Q: A phenylalanine sits next to the C-terminal residue of this target, a bacterial SbsA Ig-like domain-containing protein. How does the starting nanobody meet it?

Target: MPQREVGRAVRASSCAADDPVRVLYLDPMDGATGVFRDALVVASLSHALDAASVTAEAFAVEDEEGTVPGRTVLSPDGRCVVWRAERLLAPGTAHRVTVAGLRDVRGRTVAPHRSRFVPCDLTYRDVFD

Starting nanobody: QVQLVESGGGLVQAGGSLRLSCAASGATSSLKGMTWFRQAPGKEREFVAAVNFRKGKTTYLPSVKGRFTISRDNAKNTVYLQMSSLKPEDTAVYYCGGLAIEPTGFPYPRMYWGQGTQVTVSS

Folding the sequences together gives this model.
Amino acid sequence: MPQREVGRAVRASSCAADDPVRVLYLDPMDGATGVFRDALVVASLSHALDAASVTAEAFAVEDEEGTVPGRTVLSPDGRCVVWRAERLLAPGTAHRVTVAGLRDVRGRTVAPHRSRFVPCDLTYRDVFD
Amino acid sequence: QVQLVESGGGLVQAGGSLRLSCAASGATSSLKGMTWFRQAPGKEREFVAAVNFRKGKTTYLPSVKGRFTISRDNAKNTVYLQMSSLKPEDTAVYYCGGLAIEPTGFPYPRMYWGQGTQVTVSS
Repeated sequence: MPQREVGRAVRASSCAADDPVRVLYLDPMDGATGVFRDALVVASLSHALDAASVTAEAFAVEDEEGTVPGRTVLSPDGRCVVWRAERLLAPGTAHRVTVAGLRDVRGRTVAPHRSRFVPCDLTYRDVFD
Repeated sequence: QVQLVESGGGLVQAGGSLRLSCAASGATSSLKGMTWFRQAPGKEREFVAAVNFRKGKTTYLPSVKGRFTISRDNAKNTVYLQMSSLKPEDTAVYYCGGLAIEPTGFPYPRMYWGQGTQVTVSS
């Protein structure tokens, strides 16, 4: 029996009803480069979020000049938060994503999550239009 | 979800050719285009080529234009990068990316990436 996947799953996964509320996935992923200047920052959650907890403070993107102005939208199923910058992301400089203070619909707090990415000089429009 | 798997990398002498493949699986009908980026050691990822699926428009990094060709096989959900006249500076890990707009949840574009395939061009 191959134990790579089973070994990880056996310790953690059998307790789905009691699983902690967490960020499953952040796009761009931590350390990503070559990110398009018009990319969205997307967090996928293990559980549906309380919409009231999705604030500008809870989902922030910073570059070397400080907080990047942006807006957040919660998906209809409550499991994805999308952040969109109000202008193109600055190319060639580090951006830091901080996700903290989110809560699920039952009031459980989501563990904080941080990542970094660097945009390239191109937009989706430059490449795919 | 879309999964992307690159293949076709290897060691080749300068002036040689390689064809990279990127096989897409999963929610492939949501893909709007595909791209190749590359990353040499100690450098950031660099755009190489892209194809827009609807219009068929291709875009290339200037230093590879005329040497590399991106193409698509619709029947196999596969995109290729034909590389010719290879130079040592083309040495890198090549990553396939796919731009998708999934029909459920979010109508916003997302990028999916493969794990990469190594191309090494010796002098």

A: That is target F128, touched by binder T35, N52 and L99. The binder's framework lies against target T33, G34 and F36, while CDR3 reaches target L40 and V82. Numbering is sequential along each chain, without an antibody scheme. All structures here are modeled, so every binding effect is a prediction rather than a measurement.

Q: Binder F106, in CDR3, rests on target S75 and V82. What does F106I do?

A: The candidate scores about level with the parent, which stays. Isoleucine keeps those contacts and adds target V73, suggesting the aromatic ring is dispensable.

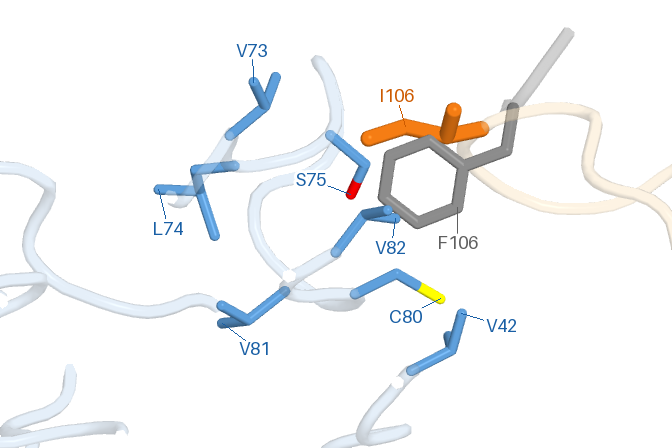
F106I near target V73, S75 and V82, with the old side chain gray, the new one orange and target residues blue. Dashes in these pictures mark polar contacts in a single prediction; the discussion ignores those that don't recur across predictions.

Q: What about K57P/L99I/G105R/R110Y? Binder L99 touches target Y124 and F128, K57 grazes target D129, G105 grazes target P76, and R110 has no steady partner.

A: It is a predicted loss. The pose shifts, I99 adds target F36, and P57 has no lasting contact. R105 and Y110 only brush target C80 and Y124, respectively. No single mutation can be blamed.

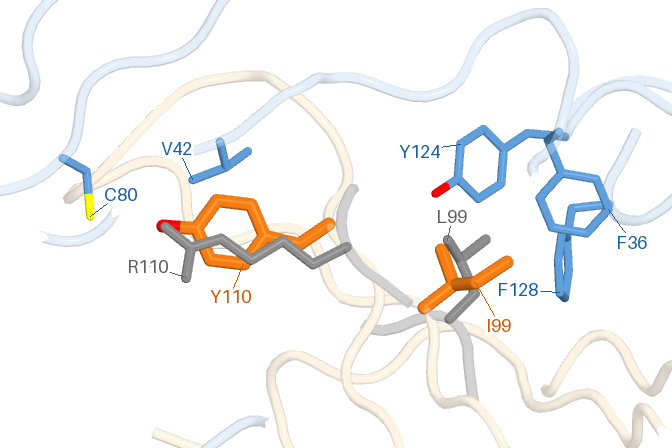
L99I/R110Y with target F36, Y124 and F128.

Q: In CDR2, N52 lies against target F128 and hydrogen-bonds to its backbone. How does N52S fare?

A: It is predicted to strengthen binding and becomes the parent. Serine keeps both interactions and adds a hydrogen bond to target D129. Binder A50 now meets F128, and binder K57 bonds to the backbone of target D126. The shorter polar side chain probably lets the target's tail settle against CDR2.

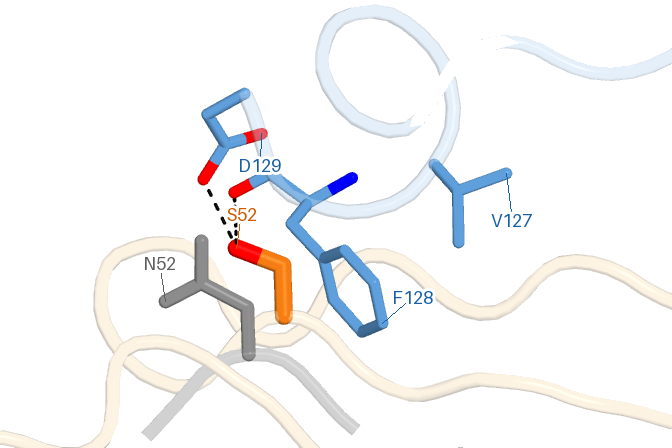
N52S with target V127, F128 and D129.

Q: G33, in CDR1, only skims target F128. What happens with G33I?

A: This candidate scores far below the parent. Isoleucine contacts target Y124 and F128, but the binder shifts, losing T35's contact with F128 and the bonds from S52 and K57 to the target backbone. There seems to be no room for such bulk.

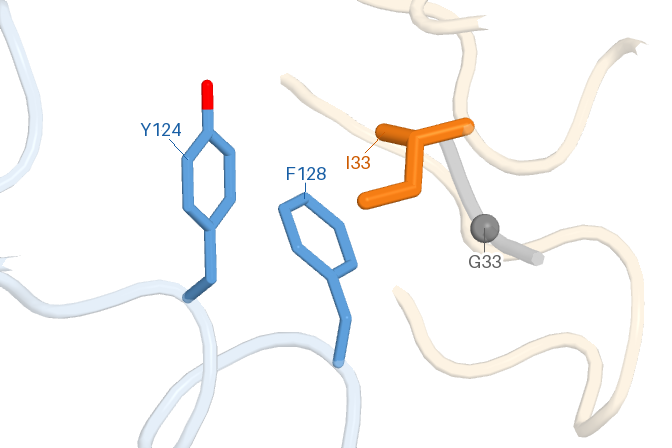
G33I beside target Y124 and F128.

Q: And T59R, where the CDR2 threonine brushes target V127?

A: It is expected to hurt. Arginine bonds to the backbone of target D126, but the pose moves and binder K57 loses its own bond there. The new interaction apparently displaces an existing one.

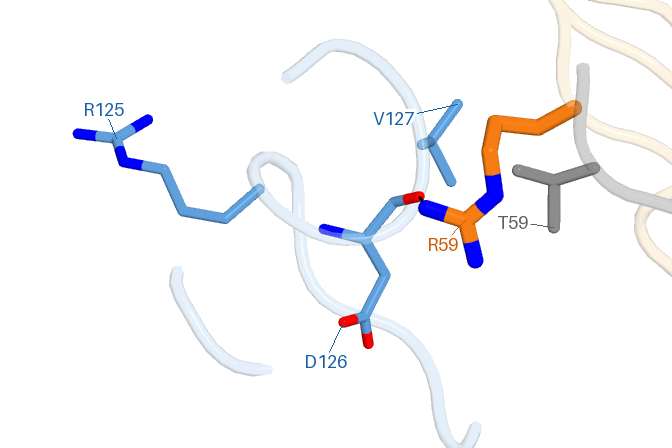
T59R near target D126 and V127.

Q: Binder S52 hydrogen-bonds to target D129 and the F128 backbone. What does S52V change?

A: The candidate is less likely to bind, by the model. Valine still touches F128 but has no hydroxyl to make either bond, so this position probably needs polarity.

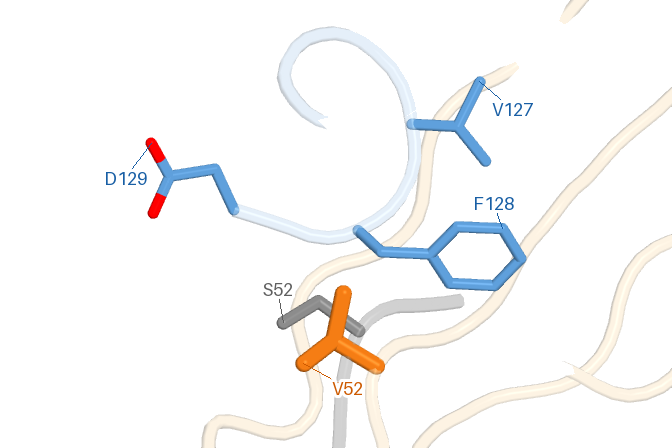
S52V with target F128 and D129.

Q: How about S29F/K55S/F106I/P107S? Binder K55 leans on target D129 and F106 on target S75, P76 and V82, while S29 in CDR1 and P107 in CDR3 lack steady contacts.

A: That is a predicted gain, and all four mutations carry forward. S55 hydrogen-bonds to D129, I106 touches target V73 and S75, and F29 and S107 remain without partners. The new bond may contribute, but it is not isolated, and F106I alone was neutral earlier.

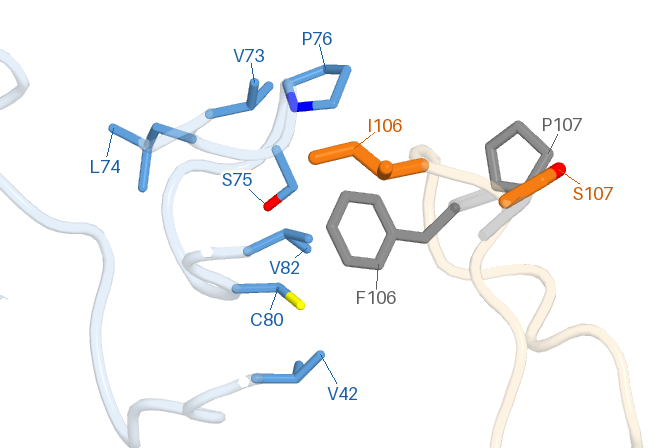
F106I/P107S with target V73, S75, P76 and V82.

Q: In this parent, T59 lightly touches target D126 and V127. What comes of T59Y?

A: A large predicted loss. Tyrosine lies against target L122 and V127, and binder K57 loses its bond to the D126 backbone. The ring may crowd the tail, though the contacts do not explain the size of the drop.

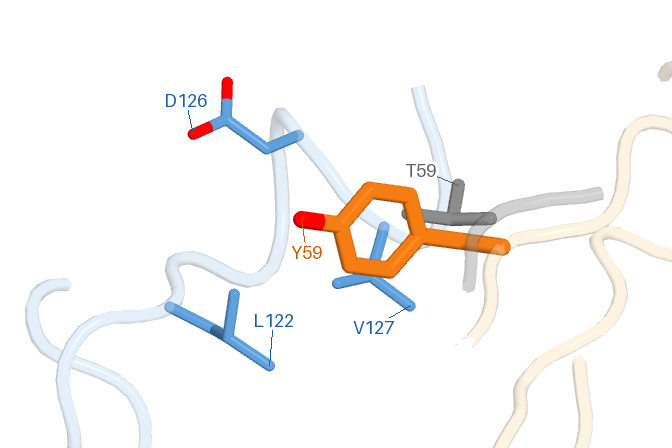
T59Y among target L122, D126 and V127.

Q: In CDR3, P109 sits on target L40 and Y124, and P103 has no stable contact. What does P103N/P109E do?

A: It scores above the parent and replaces it. N103 has no steady partner and E109 only grazes L40 and Y124. Elsewhere, binder K32 gains a salt bridge to target D129, and binder E44 touches target T33. Removing two rigid prolines may let the loop relax, but the local contacts do not explain the gain.

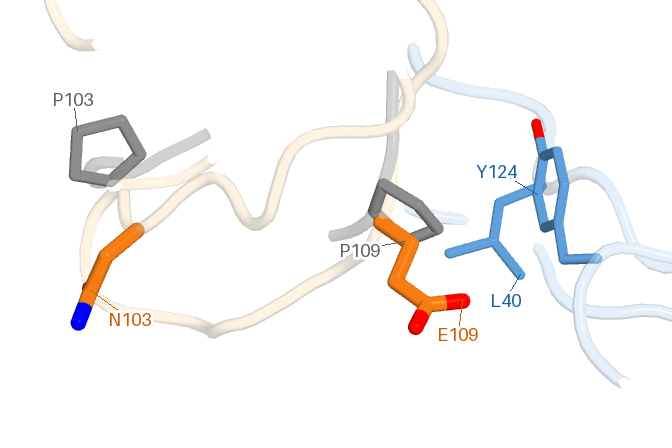
P103N/P109E with target L40 and Y124.

Q: With binder E109 just grazing those two residues, what about reversing its charge through E109R?

A: That is predicted to weaken binding. Arginine makes a salt bridge and a backbone hydrogen bond with target D38, but comes close to positively charged target R84. Binder K32 also loses its salt bridge, and binder Y108 leaves target L40. These costs plausibly outweigh the new bonds.

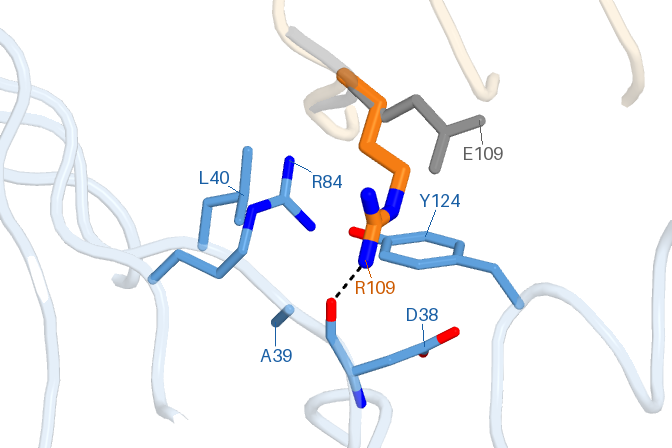
E109R near target D38, L40, R84 and Y124.

Q: T35, in CDR1, rests against target F128. How does T35W compare?

A: It scores below the parent. Tryptophan reaches target F36 and Y124 as well as F128, but binder A50 loses F128 and K32's salt bridge disappears. The large ring probably disturbs how the tail sits.

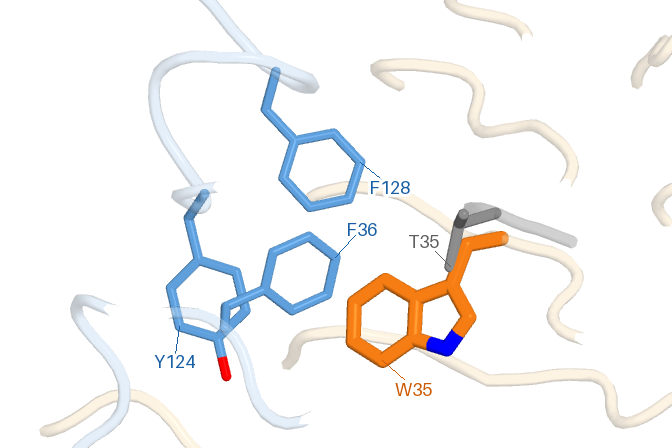
T35W with target F36, Y124 and F128.

Q: And T35N/T59I, replacing the threonines that touch target F128 and skim target V127?

A: The pair is expected to hurt. Both contacts persist, but binder K57 loses its bond to target D126. That loss also accompanies T59R and T59Y, which casts suspicion on T59I without clearing T35N.

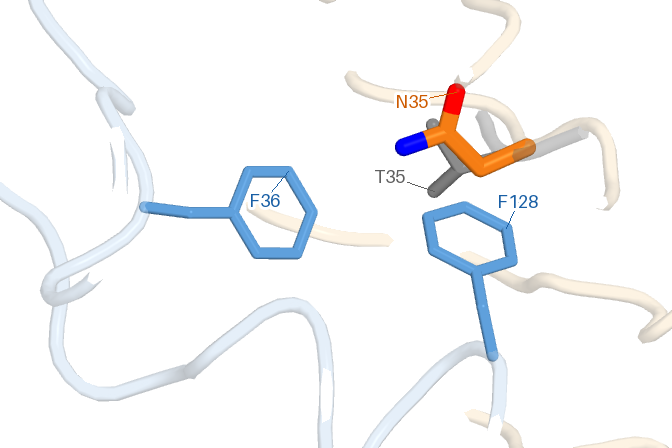
T35N beside target F36 and F128.

Q: What about S52T/T59H? Binder S52 holds target F128 and its backbone, while T59 brushes target V127.

A: By the model, this candidate is less likely to bind. T52 preserves serine's interactions and H59 presses on V127, yet K57's bond to target D126 is lost again. Position 59 is the likelier cause, though the mutations are not separated.

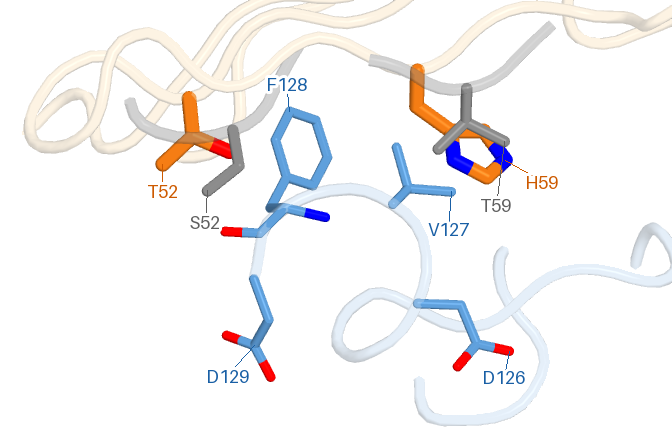
S52T/T59H with target D126, V127 and F128.

Q: L99, in CDR3, contacts target Y124 and F128. What does L99P do?

A: It brings a predicted loss. Proline keeps both contacts, but binder Y108 loses target L40. Proline's constrained backbone may reshape the loop.

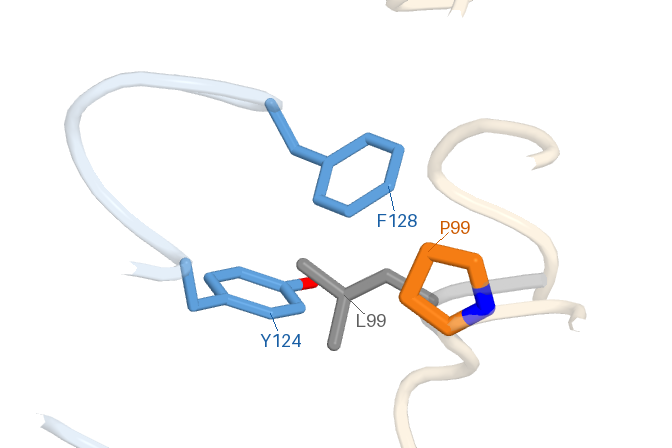
L99P next to target Y124 and F128.

Q: Binder Y108 lies across target L40, V42, C80 and V82, and G33 skims target F128. How does G33S/Y108K fare?

A: It is predicted to weaken binding greatly, and no reliable bound arrangement emerges. Lysine would put a charge on a hydrophobic patch, and serine could crowd F128. Either or both may be responsible.

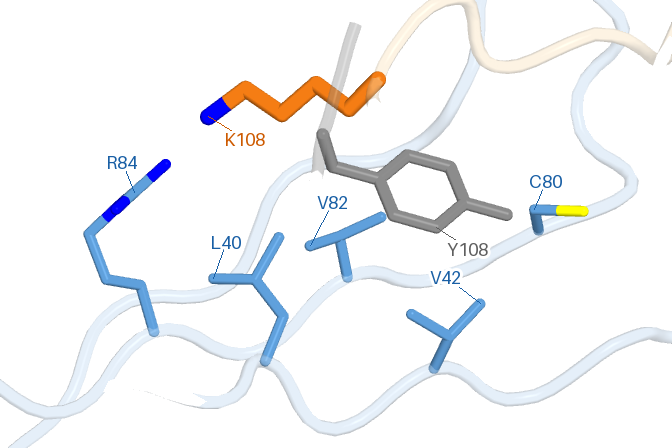
Y108K with target L40, V42, C80 and V82.

Q: Which design is best overall?

A: The one carrying S29F/N52S/K55S/P103N/F106I/P107S/P109E. It scores far above the start, and its interface is predicted with confidence.

Its sequence: QVQLVESGGGLVQAGGSLRLSCAASGATFSLKGMTWFRQAPGKEREFVAAVSFRSGKTTYLPSVKGRFTISRDNAKNTVYLQMSSLKPEDTAVYYCGGLAIENTGISYERMYWGQGTQVTVSS

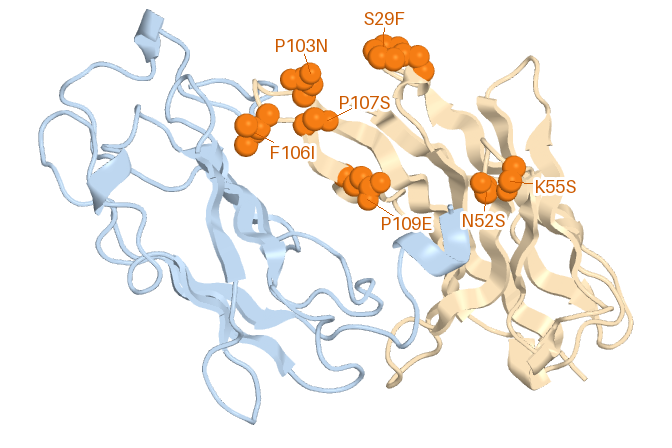
The final complex, with the target pale blue, the binder pale orange and side chains that differ from the start as orange spheres.

Q: What does this target want from a binder?

A: The predictions favor a close fit around target F128, with small residues at binder positions 33, 35 and 50, leucine at 99, and a small hydrogen-bonding serine at 52. Binder lysines secure the same tail, K32 pairing with target D129 and K57 bonding to the target D126 backbone.

They also favor hydrophobic cover elsewhere. Binder Y108 and I106, or a phenylalanine at 106, span the patch around target V82, while binder F37 and M111 cover target F36. Binder R45 and R110 add hydrogen bonds to target T33 and Y25, respectively.

The predictions argue against bulk at binder positions 33 and 35, valine at 52, proline at 99 and arginine at 109. They favor keeping T59, since every candidate replacing it loses K57's backbone bond. Extra contacts are not expected to help when they unseat the target's tail.